Designing a minibinder against a microsporidian palmitoyl-CoA hydrolase

The target, palmitoyl-CoA hydrolase from Microsporidia: MEFFRITRLSDGVFEGANLWSPFPGYPAFGGQLAAQSLAAAFATVGENSIPITMSILFINRCKSSQKVKYAVKSLKDGSIVDMRQVDCYQNDVLVSSAHISFSRPDNNAHDYESNPYKIYDDTFIPFSEYISRSMATSSVPQAEVNAKFQILYDNMLMMLNVLDVDVGVENKDMRQIRIKIKEEQESIKGKASLLTLISDILLVETALMTSNLTLFSSDLSLLTSLNHVVNFVNLEKDISDGYLYYIVKCKGIRNSKAICEGQLIHEDGALICLTGQQGVFRVKSSYSRQ

The starting minibinder, 86 residues long: SEEDEKIFKEILALIDRLKTEKFSKKEIVDIVKEIMRKLRKLKDSEMAKKIFKLLGKFIENVDDDINDHLLEVVYFNNLDLEFDLN

The two are predicted to dock like this:
Amino acid sequence: MEFFRITRLSDGVFEGANLWSPFPGYPAFGGQLAAQSLAAAFATVGENSIPITMSILFINRCKSSQKVKYAVKSLKDGSIVDMRQVDCYQNDVLVSSAHISFSRPDNNAHDYESNPYKIYDDTFIPFSEYISRSMATSSVPQAEVNAKFQILYDNMLMMLNVLDVDVGVENKDMRQIRIKIKEEQESIKGKASLLTLISDILLVETALMTSNLTLFSSDLSLLTSLNHVVNFVNLEKDISDGYLYYIVKCKGIRNSKAICEGQLIHEDGALICLTGQQGVFRVKSSYSRQ
Amino acid sequence: SEEDEKIFKEILALIDRLKTEKFSKKEIVDIVKEIMRKLRKLKDSEMAKKIFKLLGKFIENVDDDINDHLLEVVYFNNLDLEFDLN
């Protein structure tokens, strides 16, 4: 998949290209940086290694029009666990830093999976319609709204070619995002990288639900991601045989820092991964909570 | 329309000045805000789309602190947001 494709430059050093952003001049998508960082770490461990957890800090702006360089450092080469640090540079500026832990395969006699997770009743609309509705609440003229929508839609085509993304709209306390993978991933590497990309879809944006704002509300001052964590629970589960449900919620906002959590669940209730994200969420001083 | 063509040409001239002349950070912010005030008068969405693409190319290459501010002004309708130079 082109979204997380990397090219080896030298031992432990990789190049990332095809960076995506939602609008011209906007930074590269954080989920893509995370997915490419994971792919770079994968290139330094055994072919059968299984990722356990990944965390990433989004440090400086990454331009989507230029390539990046990933430098992989081995923090640990253990008997059953390997640990990697992946630093992403653009023009010699550190733009992100990730830590990834891997397990070697281990056929221990004890596996455990929690009871099936609940998927809630909801009305799902295509992602494009969700964005269109969010833009319709803005106070700007229709020509500007139409132009922004068309730009975003054109930029989303790369993702929409490999994923169907539907947004649940009936719940007030959390968001369900229904995902269908169109392009099956044959390897653990491809599967984990795709899940990492998916995990950044609308996660920090759940902070908006606490304030009755939408992505394009004029009272929104700032919404941006600071970090992201993916805990891989079950990579043996087939993720292409049905829908996945990403259940996301903002758990708190303090000092303009939003703390958001996600659960990616197979339609049969099996937990695939757990995620976390912190971001900056600011509203204008004129904002009044309704 | 004739009014849209006039506005579009005025915006293109402002963008050209941003690319060819030297301005302080505050001056860049003020010019981009003026572009956005003019853009709000356009009724032609294809003209608006072209302007967003041209602005995006300019914005991508400015300093990080001004870049974030310009993105808020352009894409999130924050024309009243003051740029703090201190």

The site consists of several target loops and a neighboring helix. The binder's third helix lays Lys49 and Phe52 against that helix, around target Ala147 and Ile151. Its fourth helix meets target Phe23, Pro24 and Tyr26, while binder Glu60 and Asp64 face a basic loop bearing Arg61 and Lys63. Every structure and binding effect we discuss is computed rather than measured.

We begin in the fourth helix, where binder Leu71 rests against target Tyr26. What's the verdict on L71M? Indifferent: no real change in binding is predicted. Methionine keeps the Tyr26 contact and also reaches target Gly25, but one greasy side chain seems to serve as well as the other. The starting design remains our parent, the best so far, on which the next change is made.

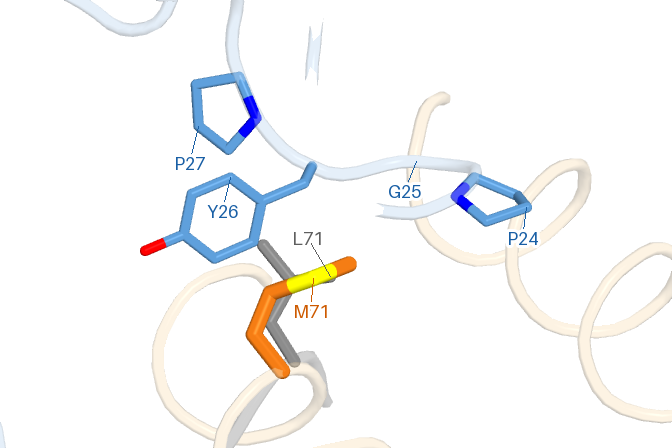
L71M beside target Gly25 and Tyr26, with the old side chain gray, the new one orange and target residues blue. Only one of the repeated predictions is pictured each time, with dashes for its possible hydrogen bonds; some don't hold up in repeat predictions, and the text doesn't count them.

Binder Tyr75, a turn along, touches target Phe23, hydrogen-bonds to the backbone of Pro24, and offers its own backbone to Lys148. Does Y75F weaken binding? No, predicted binding looks unaffected, and tyrosine stays. The Pro24 bond goes with the hydroxyl, while the ring lies against target Phe23 and Phe216. That suggests the hydroxyl is dispensable.

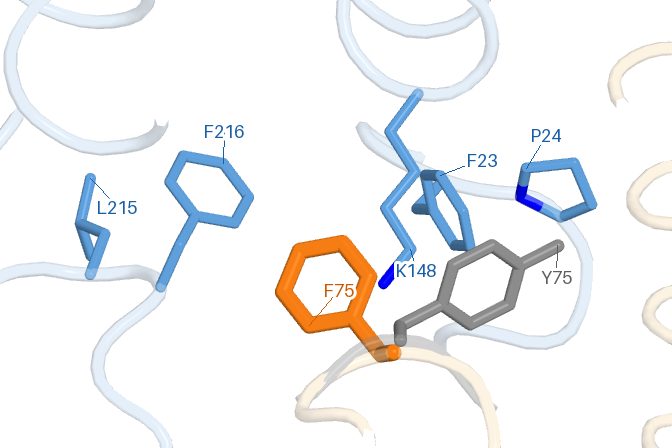
Y75F among target Phe23, Pro24, Lys148 and Phe216.

Binder Glu72, on the same helix, only grazes target Leu220, Ser221 and Leu222. How does E72R change affinity? The prediction is that it rises. Arginine leans on Leu220 and hydrogen-bonds to the target backbone at Ser217 and Leu220. The likely reason is that backbone carbonyls need donors, which arginine supplies and glutamate cannot. This design becomes the parent.

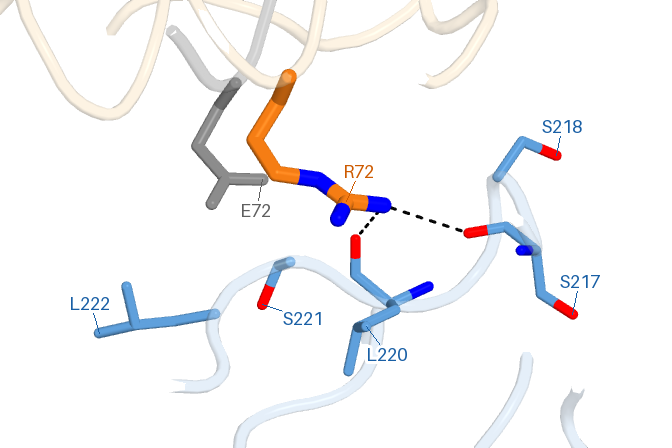
E72R beside target Ser217, Ser218, Leu220, Ser221 and Leu222.

In this parent, binder Tyr75 contacts target Phe23, Pro24, Tyr26 and Lys148. How does a Y75W design bind by comparison? About as the parent does, in the model, so we leave it aside. Tryptophan preserves the hydrogen bonds and reaches target Ile151 but gives up Tyr26, perhaps an even trade.

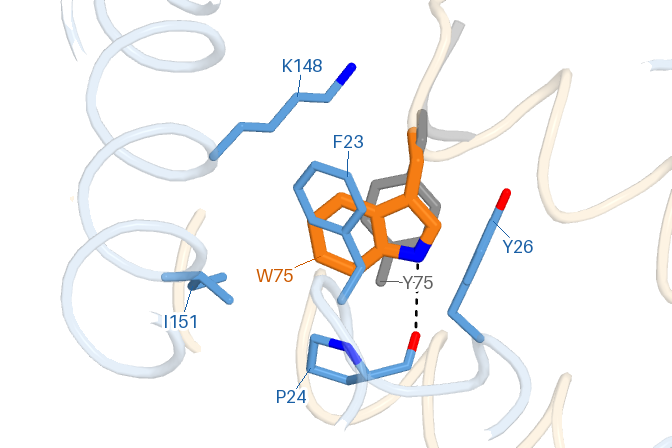
Y75W with target Phe23, Pro24, Tyr26, Lys148 and Ile151.

Binder Glu60, in the third helix, lies against target Lys63 and hydrogen-bonds with Ser64, Ser65 and, through its backbone, Arg61. What does E60Y do to binding? It weakens predicted binding, and we keep glutamate. Tyrosine finds new contacts, including target Pro24 and Gly25, but they probably cannot replace a negative charge beside a basic loop.

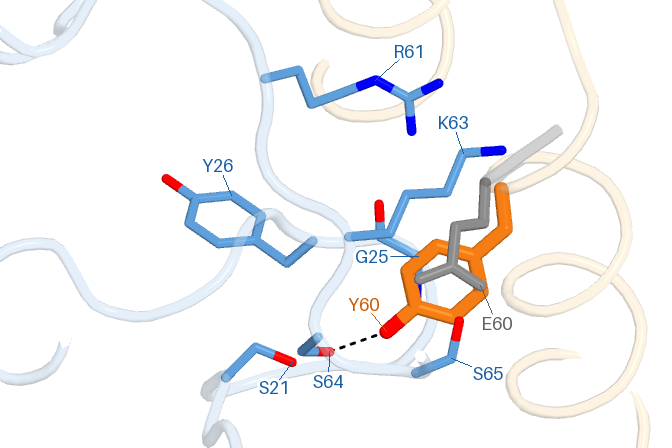
E60Y near target Gly25, Arg61, Lys63, Ser64 and Ser65.

Binder Asn67, in the fourth helix, touches target Arg61. Plainly put, does N67H help or harm? It helps predicted binding. Histidine sits against target Pro27 and Arg61, hydrogen-bonding to Arg61 and the backbone of Gly25. A ring that both packs and bonds seems well suited to bridging these loops. The new parent carries E72R and N67H.

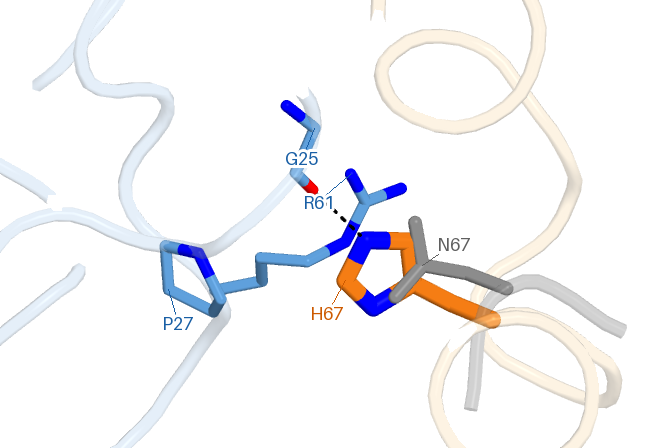
N67H with target Gly25, Pro27 and Arg61.

With His67 in place, binder Tyr75 still meets target Phe23, Pro24, Tyr26 and Lys148. What's the verdict on Y75W here? Indifferent: computed binding hardly moves, and the parent stands. The larger ring again exchanges Tyr26 for Ile151. Binder Arg72 and Val74 gain hydrogen bonds to the target, without evident benefit.

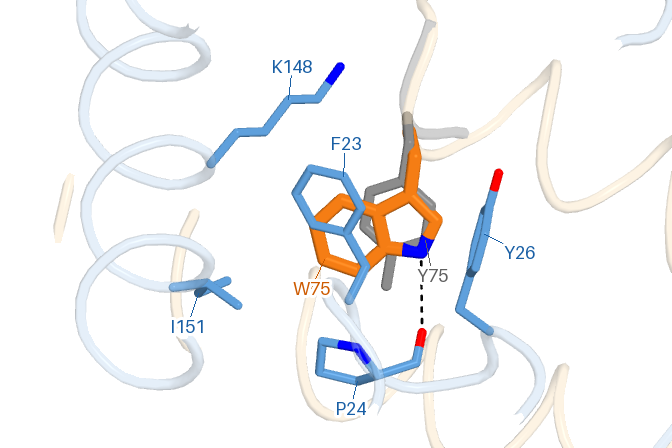
Y75W amid target Phe23, Pro24, Tyr26, Lys148 and Ile151.

Binder Asp68, also in the fourth helix, leans on target Leu222. Does D68E weaken binding? No, it looks unaffected in the prediction. Glutamate brings the same charge to the same contact, so its extra length apparently buys nothing. We keep aspartate.

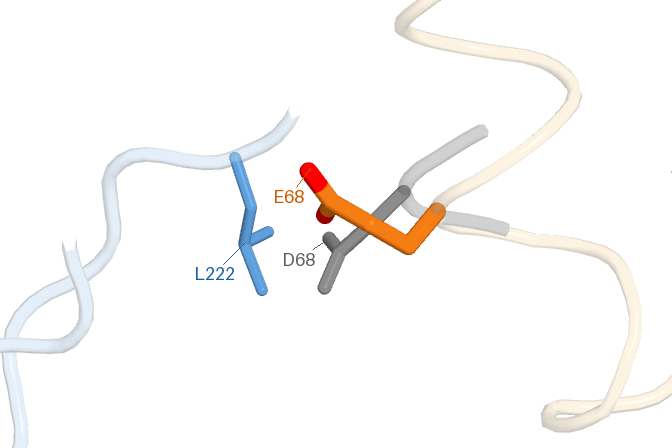
D68E next to target Leu222.

Now take F52L, V73F and Y75F together. Binder Phe52 covers target Glu144, Ala147, Lys148 and Ile151, binder Val73 has no lasting target contact, and Tyr75 sits as before. How does this combination change affinity? Predicted affinity stays about level, and none of the changes is kept. Leu52 retains only Lys148 and Ile151, Phe73 finds no steady partner, and Phe75 touches Phe23 and Pro24 without hydrogen bonds. Gains elsewhere, including a salt bridge from binder Arg40 to target Glu144, may offset the losses.

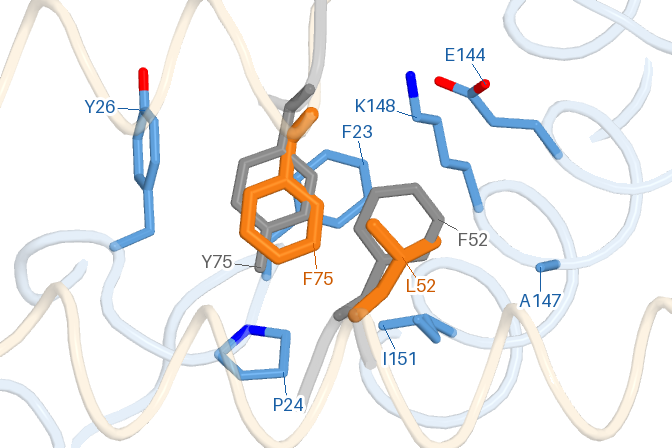
Y75F and F52L with target Phe23, Pro24, Glu144, Ala147, Lys148 and Ile151.

Suppose we make Y75F alone, removing the hydroxyl that bonds to target Pro24. How does this design compare with the present parent? It is expected to bind much the same, so the parent stays. Phenylalanine keeps its packing with target Phe23 and Pro24 and its backbone bond to Lys148. Again, the ring seems to matter more than the hydroxyl.

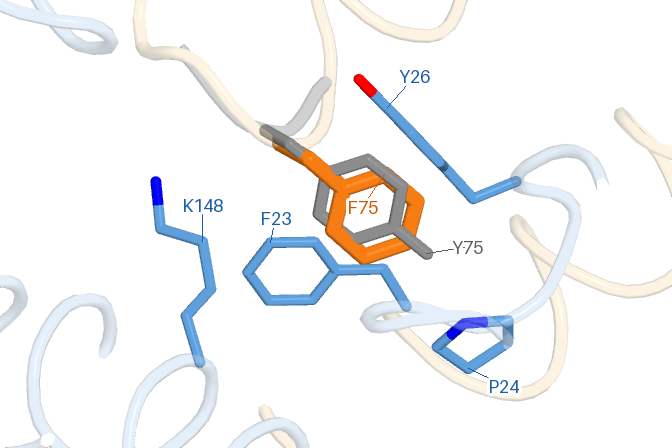
Y75F beside target Phe23, Pro24, Tyr26 and Lys148.

Consider K43Y, I59F and Y75E. Binder Lys43, in a loop, brushes target Ala143; binder Ile59, in the third helix, brushes Gly25 and Arg61; and Tyr75 nestles among Phe23, Pro24, Tyr26 and Lys148. What do these changes do to binding? They weaken it greatly in the prediction, and are dropped. Tyr43 and Phe59 remain peripheral, while Glu75 keeps only Tyr26 and its backbone bond to Lys148. Binder Glu60 also loses its bonds to the target backbone. Replacing a ring with a charge in largely nonpolar surroundings is a plausible cause, but no design isolates it.

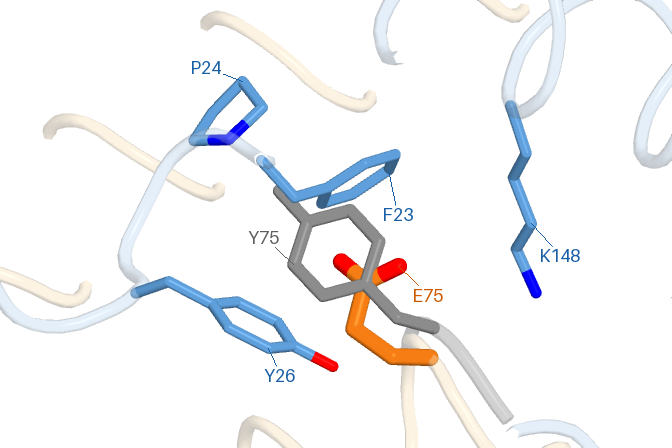
Y75E with target Phe23, Pro24, Tyr26 and Lys148.

Binder Leu42, in a loop, scarcely reaches target Ala143. Does L42A help or harm? Neither, really, as far as predicted binding goes. Alanine makes the same faint contact, suggesting that this side chain contributes little to the interface. Leucine stays.

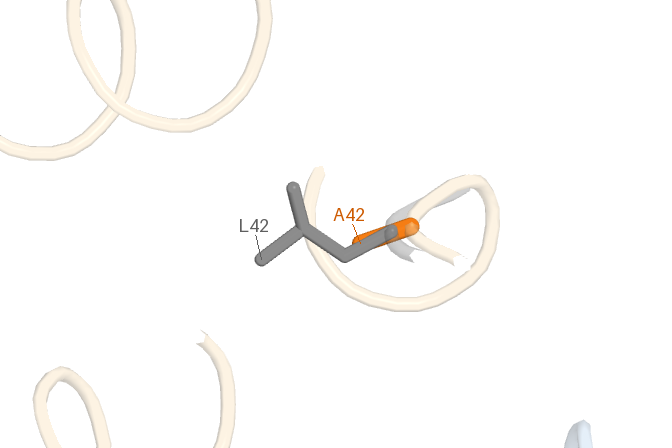
L42A, with no target residue near enough to draw.

Return to binder Glu60, which engages target Arg61, Lys63, Ser64 and Ser65. What's the verdict on E60R? Unfavorable: far weaker predicted binding, so glutamate remains. Arg60 holds no stable target contact, the binder shifts, and its Lys49 and Phe52 lose target Ile151. Repulsion from the basic loop is the likely explanation. That fits tyrosine too: removing the negative charge costs something, and reversing it costs much more.

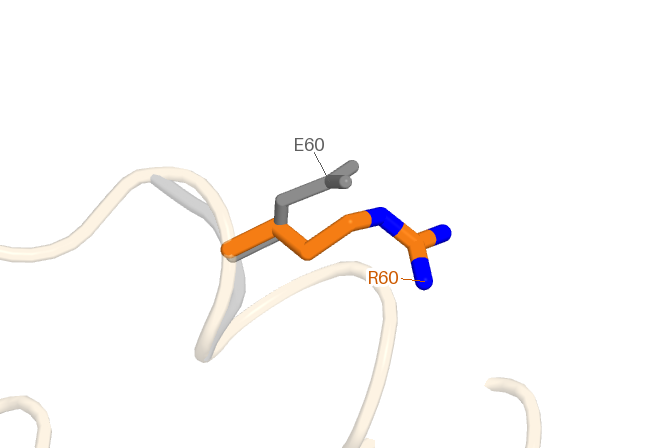
E60R, with the old binder overlaid on the new pose and no target residue near enough to draw.

Now combine L71I, Y75W and N78S. Binder Leu71 touches target Tyr26, and Tyr75 occupies its place by Phe23 and Pro24. Binder Asn78, in a loop, hydrogen-bonds to target Lys284 and the backbone of Ser218 and Leu220. How does this set change affinity? It is predicted to raise it, and all three changes are kept. Ile71 holds Tyr26, Trp75 reaches Ile151, and Ser78 gives up asparagine's bonds. Binder Lys53, Arg72 and Val74 gain contacts, but they also did with Y75W alone, which brought no predicted benefit. The contacts therefore do not explain the improvement, and no single change can take the credit.

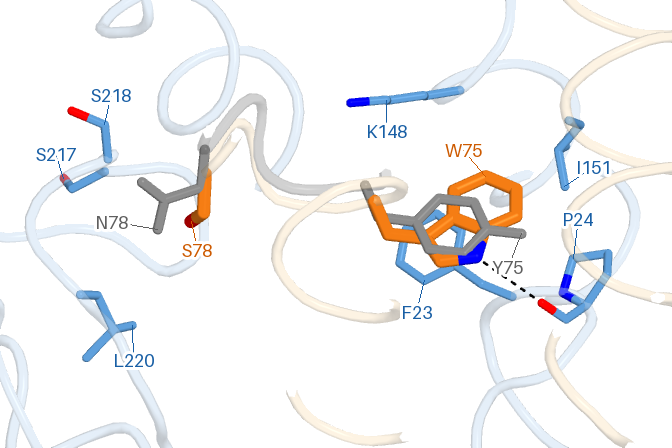
Y75W and N78S with target Phe23, Pro24, Lys148, Ile151, Ser217, Ser218 and Leu220.

That design is the best overall. It carries N67H, L71I, E72R, Y75W and N78S, has a confidently modelled interface, and is predicted to bind far better than the start.

Its sequence: SEEDEKIFKEILALIDRLKTEKFSKKEIVDIVKEIMRKLRKLKDSEMAKKIFKLLGKFIENVDDDIHDHLIRVVWFNSLDLEFDLN

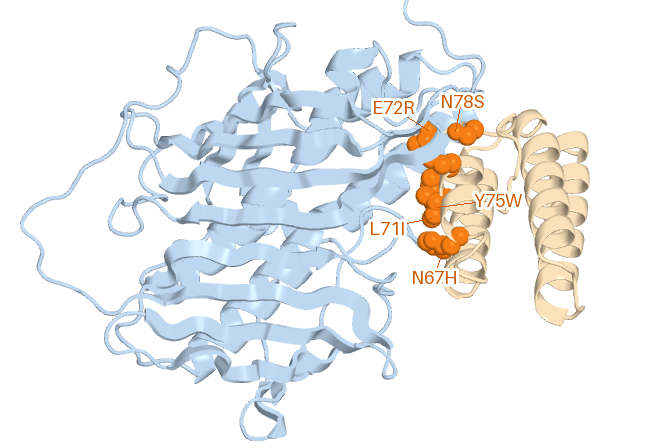
The whole final complex, with the target pale blue, the binder pale orange and side chains that differ from the start as orange spheres.

So what does this target want from a binder? The predictions favor an acidic side chain at binder position 60, facing target Arg61 and Lys63; histidine at 67, bridging target Gly25 and Arg61; and arginine at 72, donating hydrogen bonds to the target backbone around Ser217 and Leu220. They accept tyrosine, phenylalanine or tryptophan at 75, against target Phe23, and a nonpolar side chain at 71, against Tyr26. Ile71, Trp75 and Ser78 are favored as a set. Binder Lys49 and Phe52 cover the target helix, though leucine at 52 is tolerated alongside other changes.

The predictions show little to gain from trimming position 42 or lengthening 68. They argue against losing the negative charge at 60, especially reversing it, and, less certainly, against replacing the ring at 75 with an acid.